The target is a polymerase nucleotidyl transferase domain-containing protein from Candidatus Doudnabacteria, possibly a single domain of it.

Target sequence: MLTLEEIKKRAIPILKKNDVEFAGIFGSYARGEAGPDSDVDLIVRFGKSANEKSLLDIIHLENELTDAFGTKTDLATEDELHPMIKPQVEKDLVPIYGKR

Starting nanobody, numbered sequentially along the chain: QVQLVESGGGLVQAGGSLRLSCAASGRSISTYNMGWFRQAPGKEREFVAAISRRFLSIYYADSVKGRFTISRDNAKNTVYLQMNSLKPEDTAVYYCAASSSSVYKPLLGLGIDYWGQGTQVTVSS

Modelled complex:
């Protein structure tokens, strides 16, 4: 099972390569409740290339993160969150990369 | 094993509404990304809507965005599709789907672990 610090360490080069401007962890890893089978739940916001990201680009990013963490990564983009859920996600989110 | 059973389909006039339900058994849907697909006669099955297992991400096909709403109730082990402002082109068999993989792969028709048997929706003009 990875620590939050190890998640940050492994994620940063991948996030930079993929033009991620901000990323945060939520779910069991953010709450300190993760077990050996827990997924890494990640919210990202892309930078300058955001409007050019295809679905395949997002899938490739998710696969790269999964490979780096050695466990499944459940990726979501910040702009795809339901408006009613966003405030709670923003409260619970643990930033790992970039500026909010 | 997960079994998915859709209900709520039927015949409705254009402009009308229907609410589809997908009851799951075998395992909790809390560990699955859930979605809806549809297949019209003579066409390939296409993505309609998905909701991530954590309720953090919701995705719609462009053709239904603003008209359809997906939701899940993990306590009832059920996924819903509220369909408003229905059009004749929405006529299809609607399938519930569950995936333990990425929520994004099902958007391309990949990585679906379980399919329901489908429910017919017919929208008359």
């Amino acid at each position: 099972m990875l620590t939050l610090e190890e998640i940050k360490k492994r994620a940063i080069p991948i996030l930079k390569k993929n033009d991620v401007e901000f990323a945060g962890i939520f779910g069991s890893y953010a709450r300190g409740e993760a077990g050996p089978d827990s997924d890494v739940d990640l919210i990202v916001r892309f930078g300058k290339s955001a409007n050019e990201k295809s679905l395949l680009d997002i899938i490739h990013l998710e696969n790269e993160l999964t490979d780096a963490f050695g466990t499944k990564t459940d990726l979501a983009t910040e702009d795809e969150l339901h408006p009613m859920i966003k405030p709670q996600v923003e409260k619970d989110l643990v930033p790992i990369y970039g500026k909010r | 094993q997960v079994q998915l059973v859709e209900s709520g389909g039927g015949l409705v006039q254009a402009g009308g509404s229907l609410r589809l339900s997908c009851a799951a058994s075998g395992r909790s849907i809390s560990t699955y990304n859930m979605g809806w697909f549809r297949q019209a006669p003579g066409k390939e099955r296409e993505f309609v809507a998905a909701i991530s297992r954590r309720f953090l991400s919701i995705y719609y096909a462009d053709s239904v965005k603003g008209r359809f709403t997906i939701s899940r109730d993990n306590a009832k082990n059920t996924v819903y599709l509220q369909m408003n402002s229905l059009k004749p082109e929405d006529t299809a068999v609607y399938y519930c789907a569950a995936s333990s993989s990425s929520v994004y792969k099902p958007l391309l028709g990949l990585g679906i672990d379980y399919w329901g048997q489908g429910t017919q929706v017919t929208v008359s003009s």

All structures and outcomes here are computed from models of the binding interface, not measured.

## Variant 1: positions 54 and 59

The CDR2 substitutions R54→Y and Y59→N are predicted to bind worse than the parent, the best design so far, which here is the starting nanobody. In the parent, binder R54 forms a salt bridge with target D41, and binder Y59 rests against target E80. The variant cannot be placed reliably on the target. Tyrosine removes a complementary charge and asparagine removes an aromatic surface, so either could be responsible. The parent is retained.

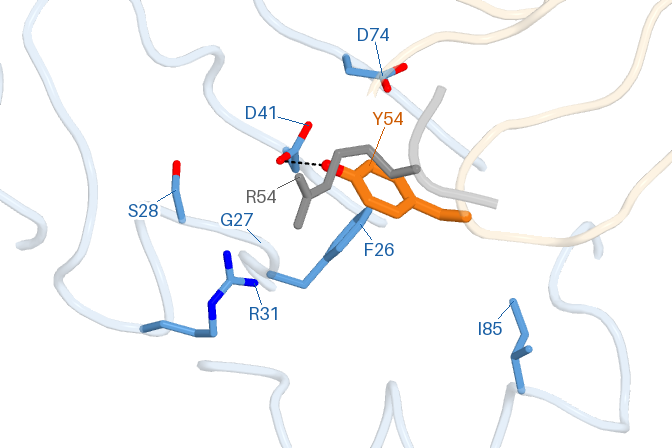
R54→Y near target F26, D41 and D74, with the old side chain in gray, the new one in orange and target residues in blue. Only one of the repeated predictions is pictured each time, with dashes for its possible hydrogen bonds; a bond that most other predictions lack is treated as absent in the text.

## Variant 2: positions 56 and 108

Combining L56→M in CDR2 with L108→P in CDR3 is computed to be unfavorable. Binder L56 only grazes target H82 and I85 in the parent, whereas binder L108 lies against the helical target residues L55 and I59. No dependable pose emerges for the variant. Proline may shrink that hydrophobic contact and constrain the loop, although its effect cannot be separated from methionine's.

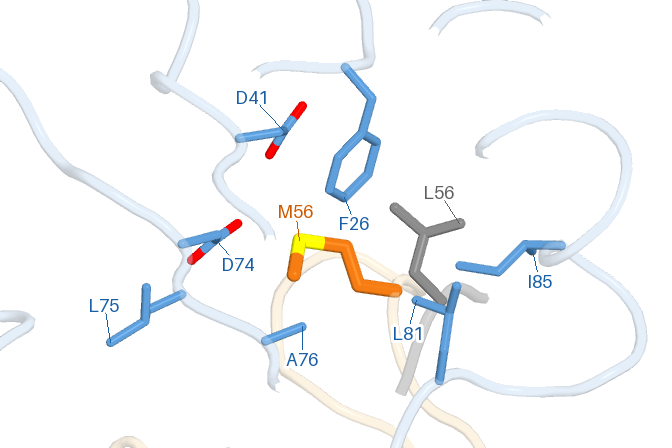
L56→M near target F26, A76, L81 and I85.

## Variant 3: positions 59 and 105

With Y59→H in CDR2 and K105→V in CDR3, the nanobody is predicted to bind better. Histidine keeps the tyrosine's contact with target E80. Valine gives up the lysine's hydrogen bond to target N63 but stays against target I59, a plausible partner for a compact hydrophobic side chain.

Elsewhere, binder L56 reaches target A76, and binder I58 gains a backbone-to-backbone hydrogen bond with target E80. Binder Y104 loses contact with target L55, and binder L108 with target I59. Closer seating of CDR2 may account for the gain, which belongs to the pair. Both substitutions are carried forward.

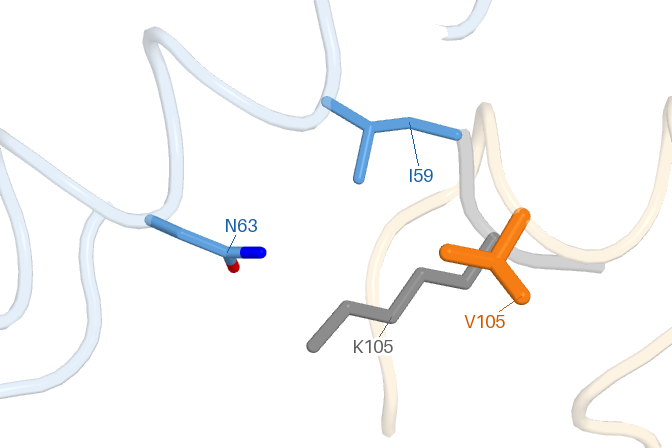
K105→V beside target I59 and N63.

## Variant 4: positions 56 and 58

L56→G together with I58→T is computed to be strongly unfavorable. In the new parent, binder L56 nestles against target F26, A76 and L81, while binder I58 touches target H82 and pairs its backbone with target E80. The variant's placement is uncertain. Glycine strips the side chain from a hydrophobic contact and loosens the backbone, a likely cost that is not tested alone.

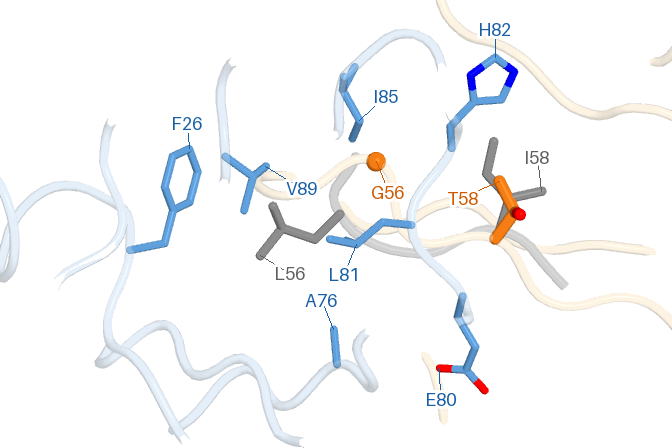
L56→G and I58→T with target F26, A76, E80, L81 and H82.

## Variant 5: positions 57 and 108

The variant carrying S57→T and L108→D is predicted to bind far worse. The parent's S57 contacts target E80, and its L108 meets target L55 and L56. Modelling yields no trustworthy complex after the change. Threonine adds only a methyl group, whereas aspartate would bring a charge up to two leucines, making it the more obvious suspect.

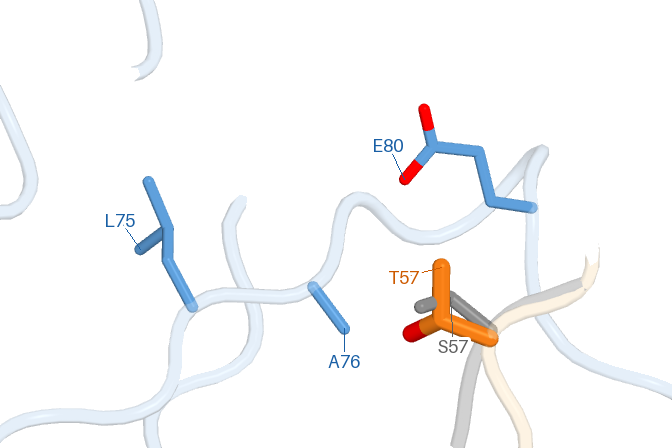
S57→T near target L75, A76 and E80, with the variant overlaid on the earlier design's pose.

## Variant 6: positions 53 and 108

Pairing R53→G with L108→F is also computed to be strongly unfavorable. Binder R53 forms salt bridges with target D39 and D74, despite lying against the similarly charged target K72. Glycine can make neither bridge, and phenylalanine presents a larger, rigid ring to target L55 and L56. Either change could explain why the variant has no well-defined binding position.

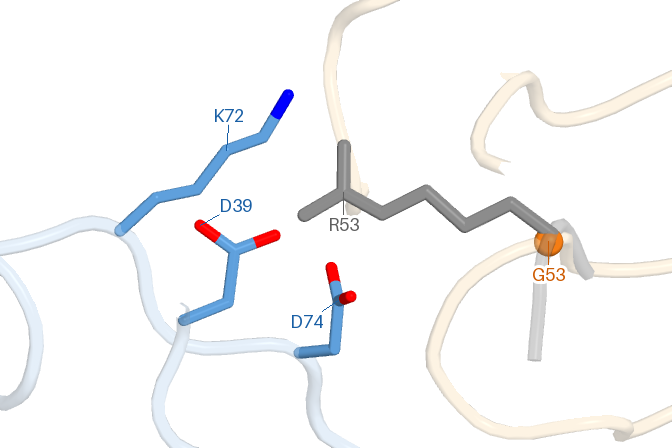
R53→G near target D39, K72 and D74, with the variant overlaid on the earlier design's pose.

## Variant 7: position 108

On its own, L108→A is predicted to bind worse. The leucine's contact with target L55 and L56 gives way to a complex that cannot be modelled with confidence. This isolates a contribution from binder position 108, probably because alanine is too short to cover the hydrophobic face of the target helix.

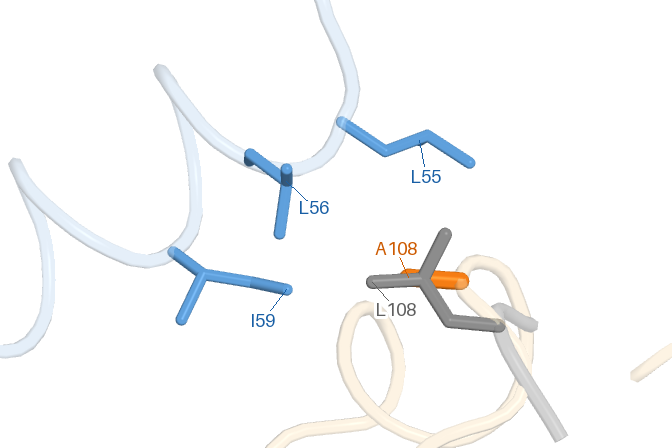
L108→A opposite target L55, L56 and I59.

## Variant 8: positions 58 and 102

I58→V in CDR2 plus S102→Y in CDR3 gives a design predicted to bind much worse. Valine slightly shortens the side chain that touches target H82. Tyrosine is a more drastic change, putting a large ring where the binder's serine forms a hydrogen bond with target E62. Crowding there is plausible, but the variant's pose is too uncertain to show it.

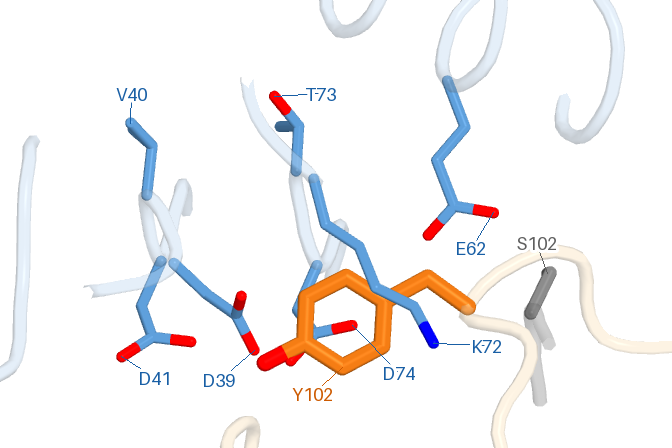
S102→Y near target E62, K72, T73 and D74, with the variant overlaid on the earlier design's pose.

## Variant 9: positions 101 and 108

The CDR3 pair S101→D and L108→V is computed to be unfavorable. Binder S101 merely brushes target K72 in the parent. Aspartate could in principle pair with that lysine, but no reliable pose supports this. Valine remains hydrophobic yet has less reach than leucine toward target L55 and L56, which may contribute to the loss.

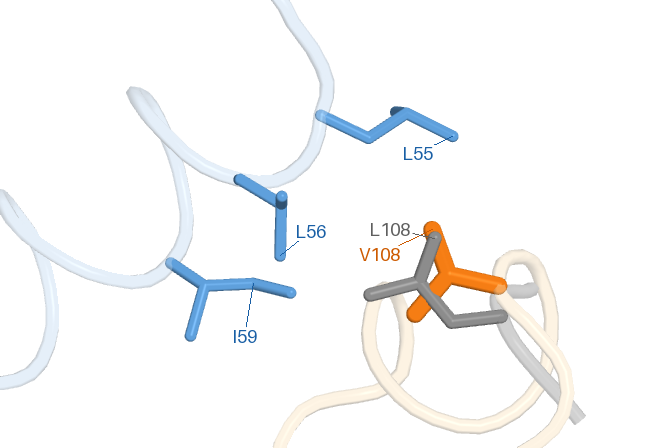
L108→V opposite target L55, L56 and I59.

## Variant 10: positions 57 and 108

After S57→R and L108→M, the nanobody is predicted to bind worse. Arginine offers a positive charge where the serine touches target E80, but needs much more room. Methionine matches leucine roughly in size but lacks its branched shape against target L55 and L56. The variant's position is unresolved, so neither explanation can be confirmed, and the parent from variant 3 stands.

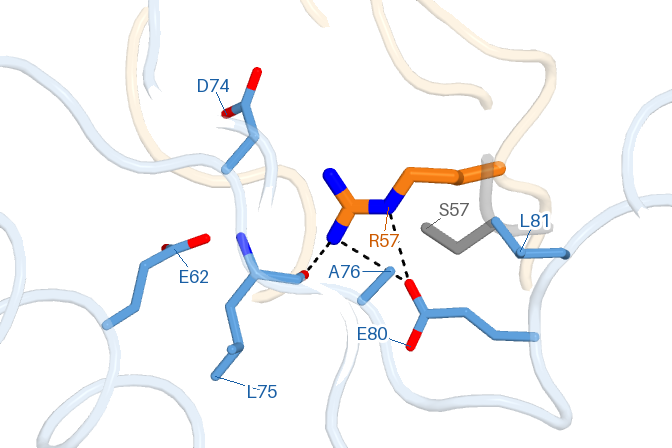
S57→R near target E62, D74, A76 and E80.

## Variant 11: positions 58 and 106

I58→T with P106→L is computed to be strongly favorable. Binder T58 only skims target E80, losing the isoleucine's backbone hydrogen bond and its contact with target H82. Neither proline nor leucine at binder position 106 touches the target consistently, so the local contacts do not explain the result.

The gains appear at binder F55, which now lies against target F26, D41 and I43, while binder L56 leaves target A76. Replacing the CDR3 proline or altering CDR2 may allow the loops to settle differently. Since I58→T also occurs in variant 4, that loss probably reflects L56→G or the combination. T58 and L106 both enter the parent.

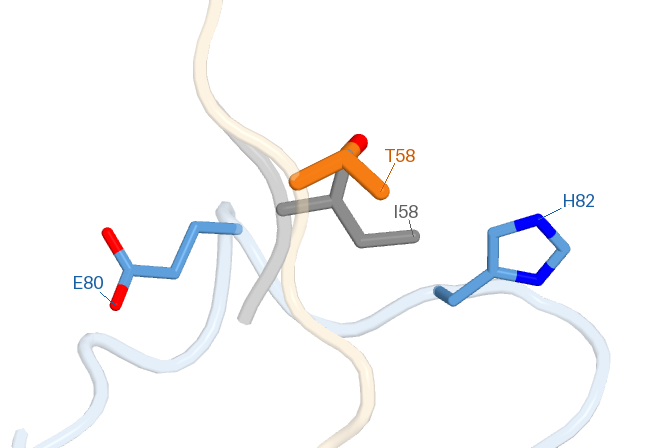
I58→T beside target E80 and H82.

## Variant 12: positions 57 and 107

Introducing S57→T and L107→G is computed to be unfavorable. Threonine preserves the serine's contact with target E80, but glycine keeps only a trace of the leucine's contact with target L55. Binder F55 also leaves target D41. Binder R54 meets target F26 and approaches the positive target R31, while binder R53 moves away from target K72. Reduced hydrophobic cover of the helix is a reasonable explanation, although the threonine may share the cost.

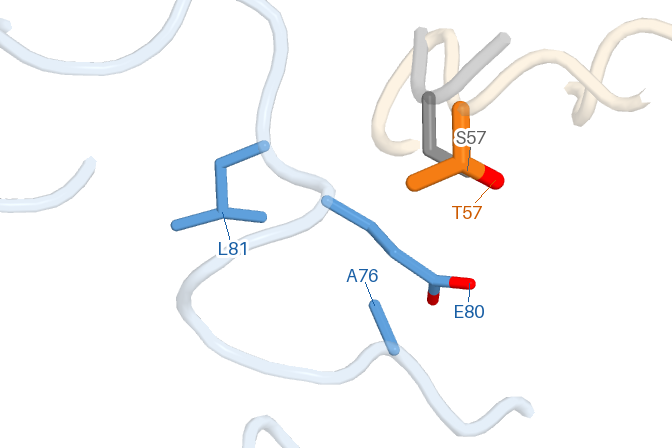
S57→T beside target A76, E80 and L81.

## Variant 13: positions 101 and 102

The adjacent substitutions S101→D and S102→G are predicted to bind worse. Aspartate, like the serine before it, makes only glancing contact with target K72 and forms no salt bridge. Glycine loses the hydrogen bond to target E62, and binder Y104 loses one to the backbone of target L75. The S102 hydroxyl may therefore help hold this stretch of CDR3 in place.

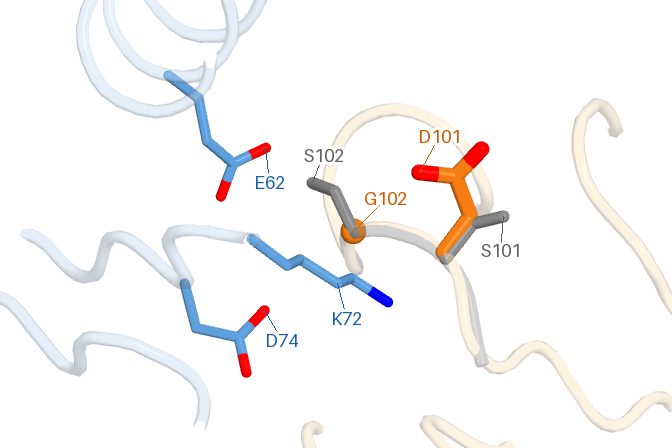
S101→D and S102→G near target E62, K72 and D74.

## Variant 14: position 55

With the single CDR2 substitution F55→I, the design is predicted to bind far better. Isoleucine keeps the phenylalanine's contacts with target F26, D41, I43 and A76 and gives up those with target D74 and L81. Binder R54 now rests against target D39, and binder T58 restores the backbone hydrogen bond with target E80, although binder L108 loses a contact with target I59.

The smaller, branched side chain appears to fit the surface of the target's strands better, letting neighboring CDR2 residues engage. I55 is carried forward.

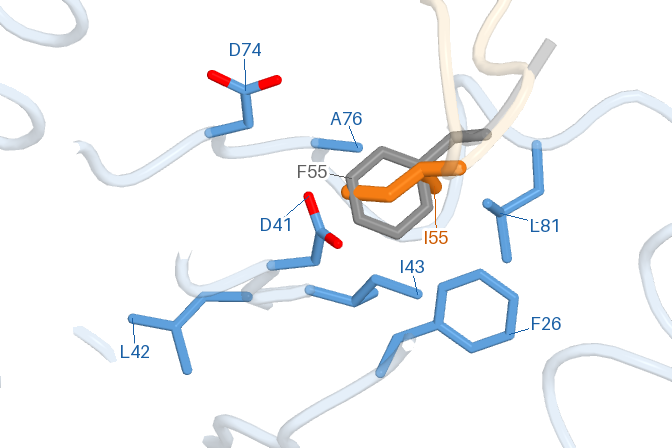
F55→I among target F26, D41, I43, D74, A76 and L81.

## Variant 15: position 102

S102→I alone is computed to be strongly unfavorable. The serine's hydrogen bond to target E62 is impossible for isoleucine, and the variant finds no convincing pose. Together with the tyrosine and glycine variants, this suggests that the position needs a side chain that is both small and polar.

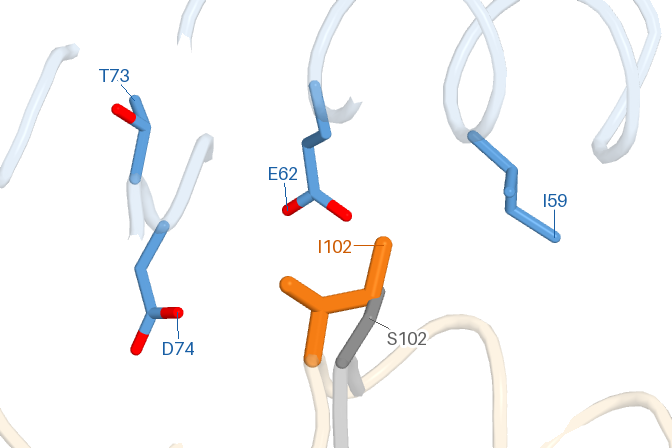
S102→I near target I59, E62, T73 and D74, with the variant overlaid on the earlier design's pose.

## Variant 16: positions 54 and 59

R54→I combined with H59→Y is predicted to bind far worse. Binder R54 forms salt bridges with target D39, D41 and D74 in the parent, and isoleucine trades them all for contact with target F26. Tyrosine stays against target E80 and adds a hydrogen bond to it. Binder I55 gains target L81 but leaves target D41, and binder T58 loses its backbone bond with target E80. Removing the positive charge from the acidic cluster is the likeliest cause, consistent with variant 1, though both variants also change position 59.

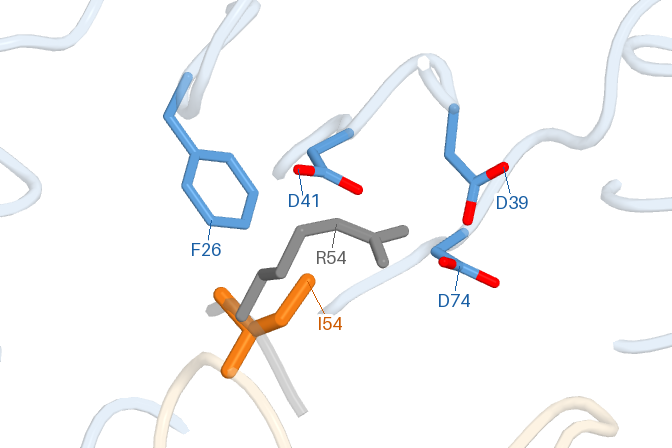
R54→I near target F26, D39, D41 and D74.

## Final design and target preferences

The best design overall is variant 14, which carries F55→I, I58→T, Y59→H, K105→V and P106→L. It has a confidently modelled interface and is predicted to bind far better than the starting nanobody.

Final sequence: QVQLVESGGGLVQAGGSLRLSCAASGRSISTYNMGWFRQAPGKEREFVAAISRRILSTHYADSVKGRFTISRDNAKNTVYLQMNSLKPEDTAVYYCAASSSSVYVLLLGLGIDYWGQGTQVTVSS

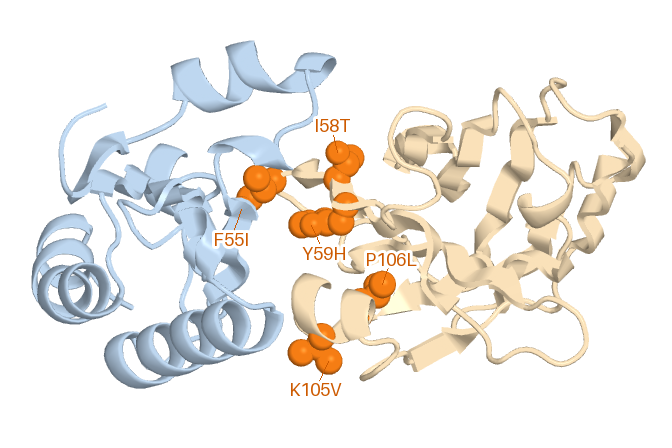
The whole final complex, with the target in pale blue, the binder in pale orange and side chains that differ from the start as orange spheres.

In CDR2, the predictions favor arginines at binder positions 53 and 54, facing target D39, D41 and D74. Beside them, position 55 does better with isoleucine than phenylalanine against target F26, I43 and A76, and L56 touches target I85. Binder S57, T58 and H59 gather around target E80, with T58 bonding through its backbone.

In CDR3, the predictions favor a small hydrogen-bonding side chain, serine, at position 102 for target E62. Binder Y104, never substituted, lies against target I58, I59 and L75 and forms a hydrogen bond with target E80. Hydrophobic residues cover the target helix, with binder V105 on target I59 and binder L107 and L108 on target L55.

The changes to avoid are removing either arginine, replacing S102, reducing L56 or L107 to glycine, and exchanging L108, even for another hydrophobic residue. Of these, only S102→I and L108→A are tested singly, so the rest are inferences from paired substitutions.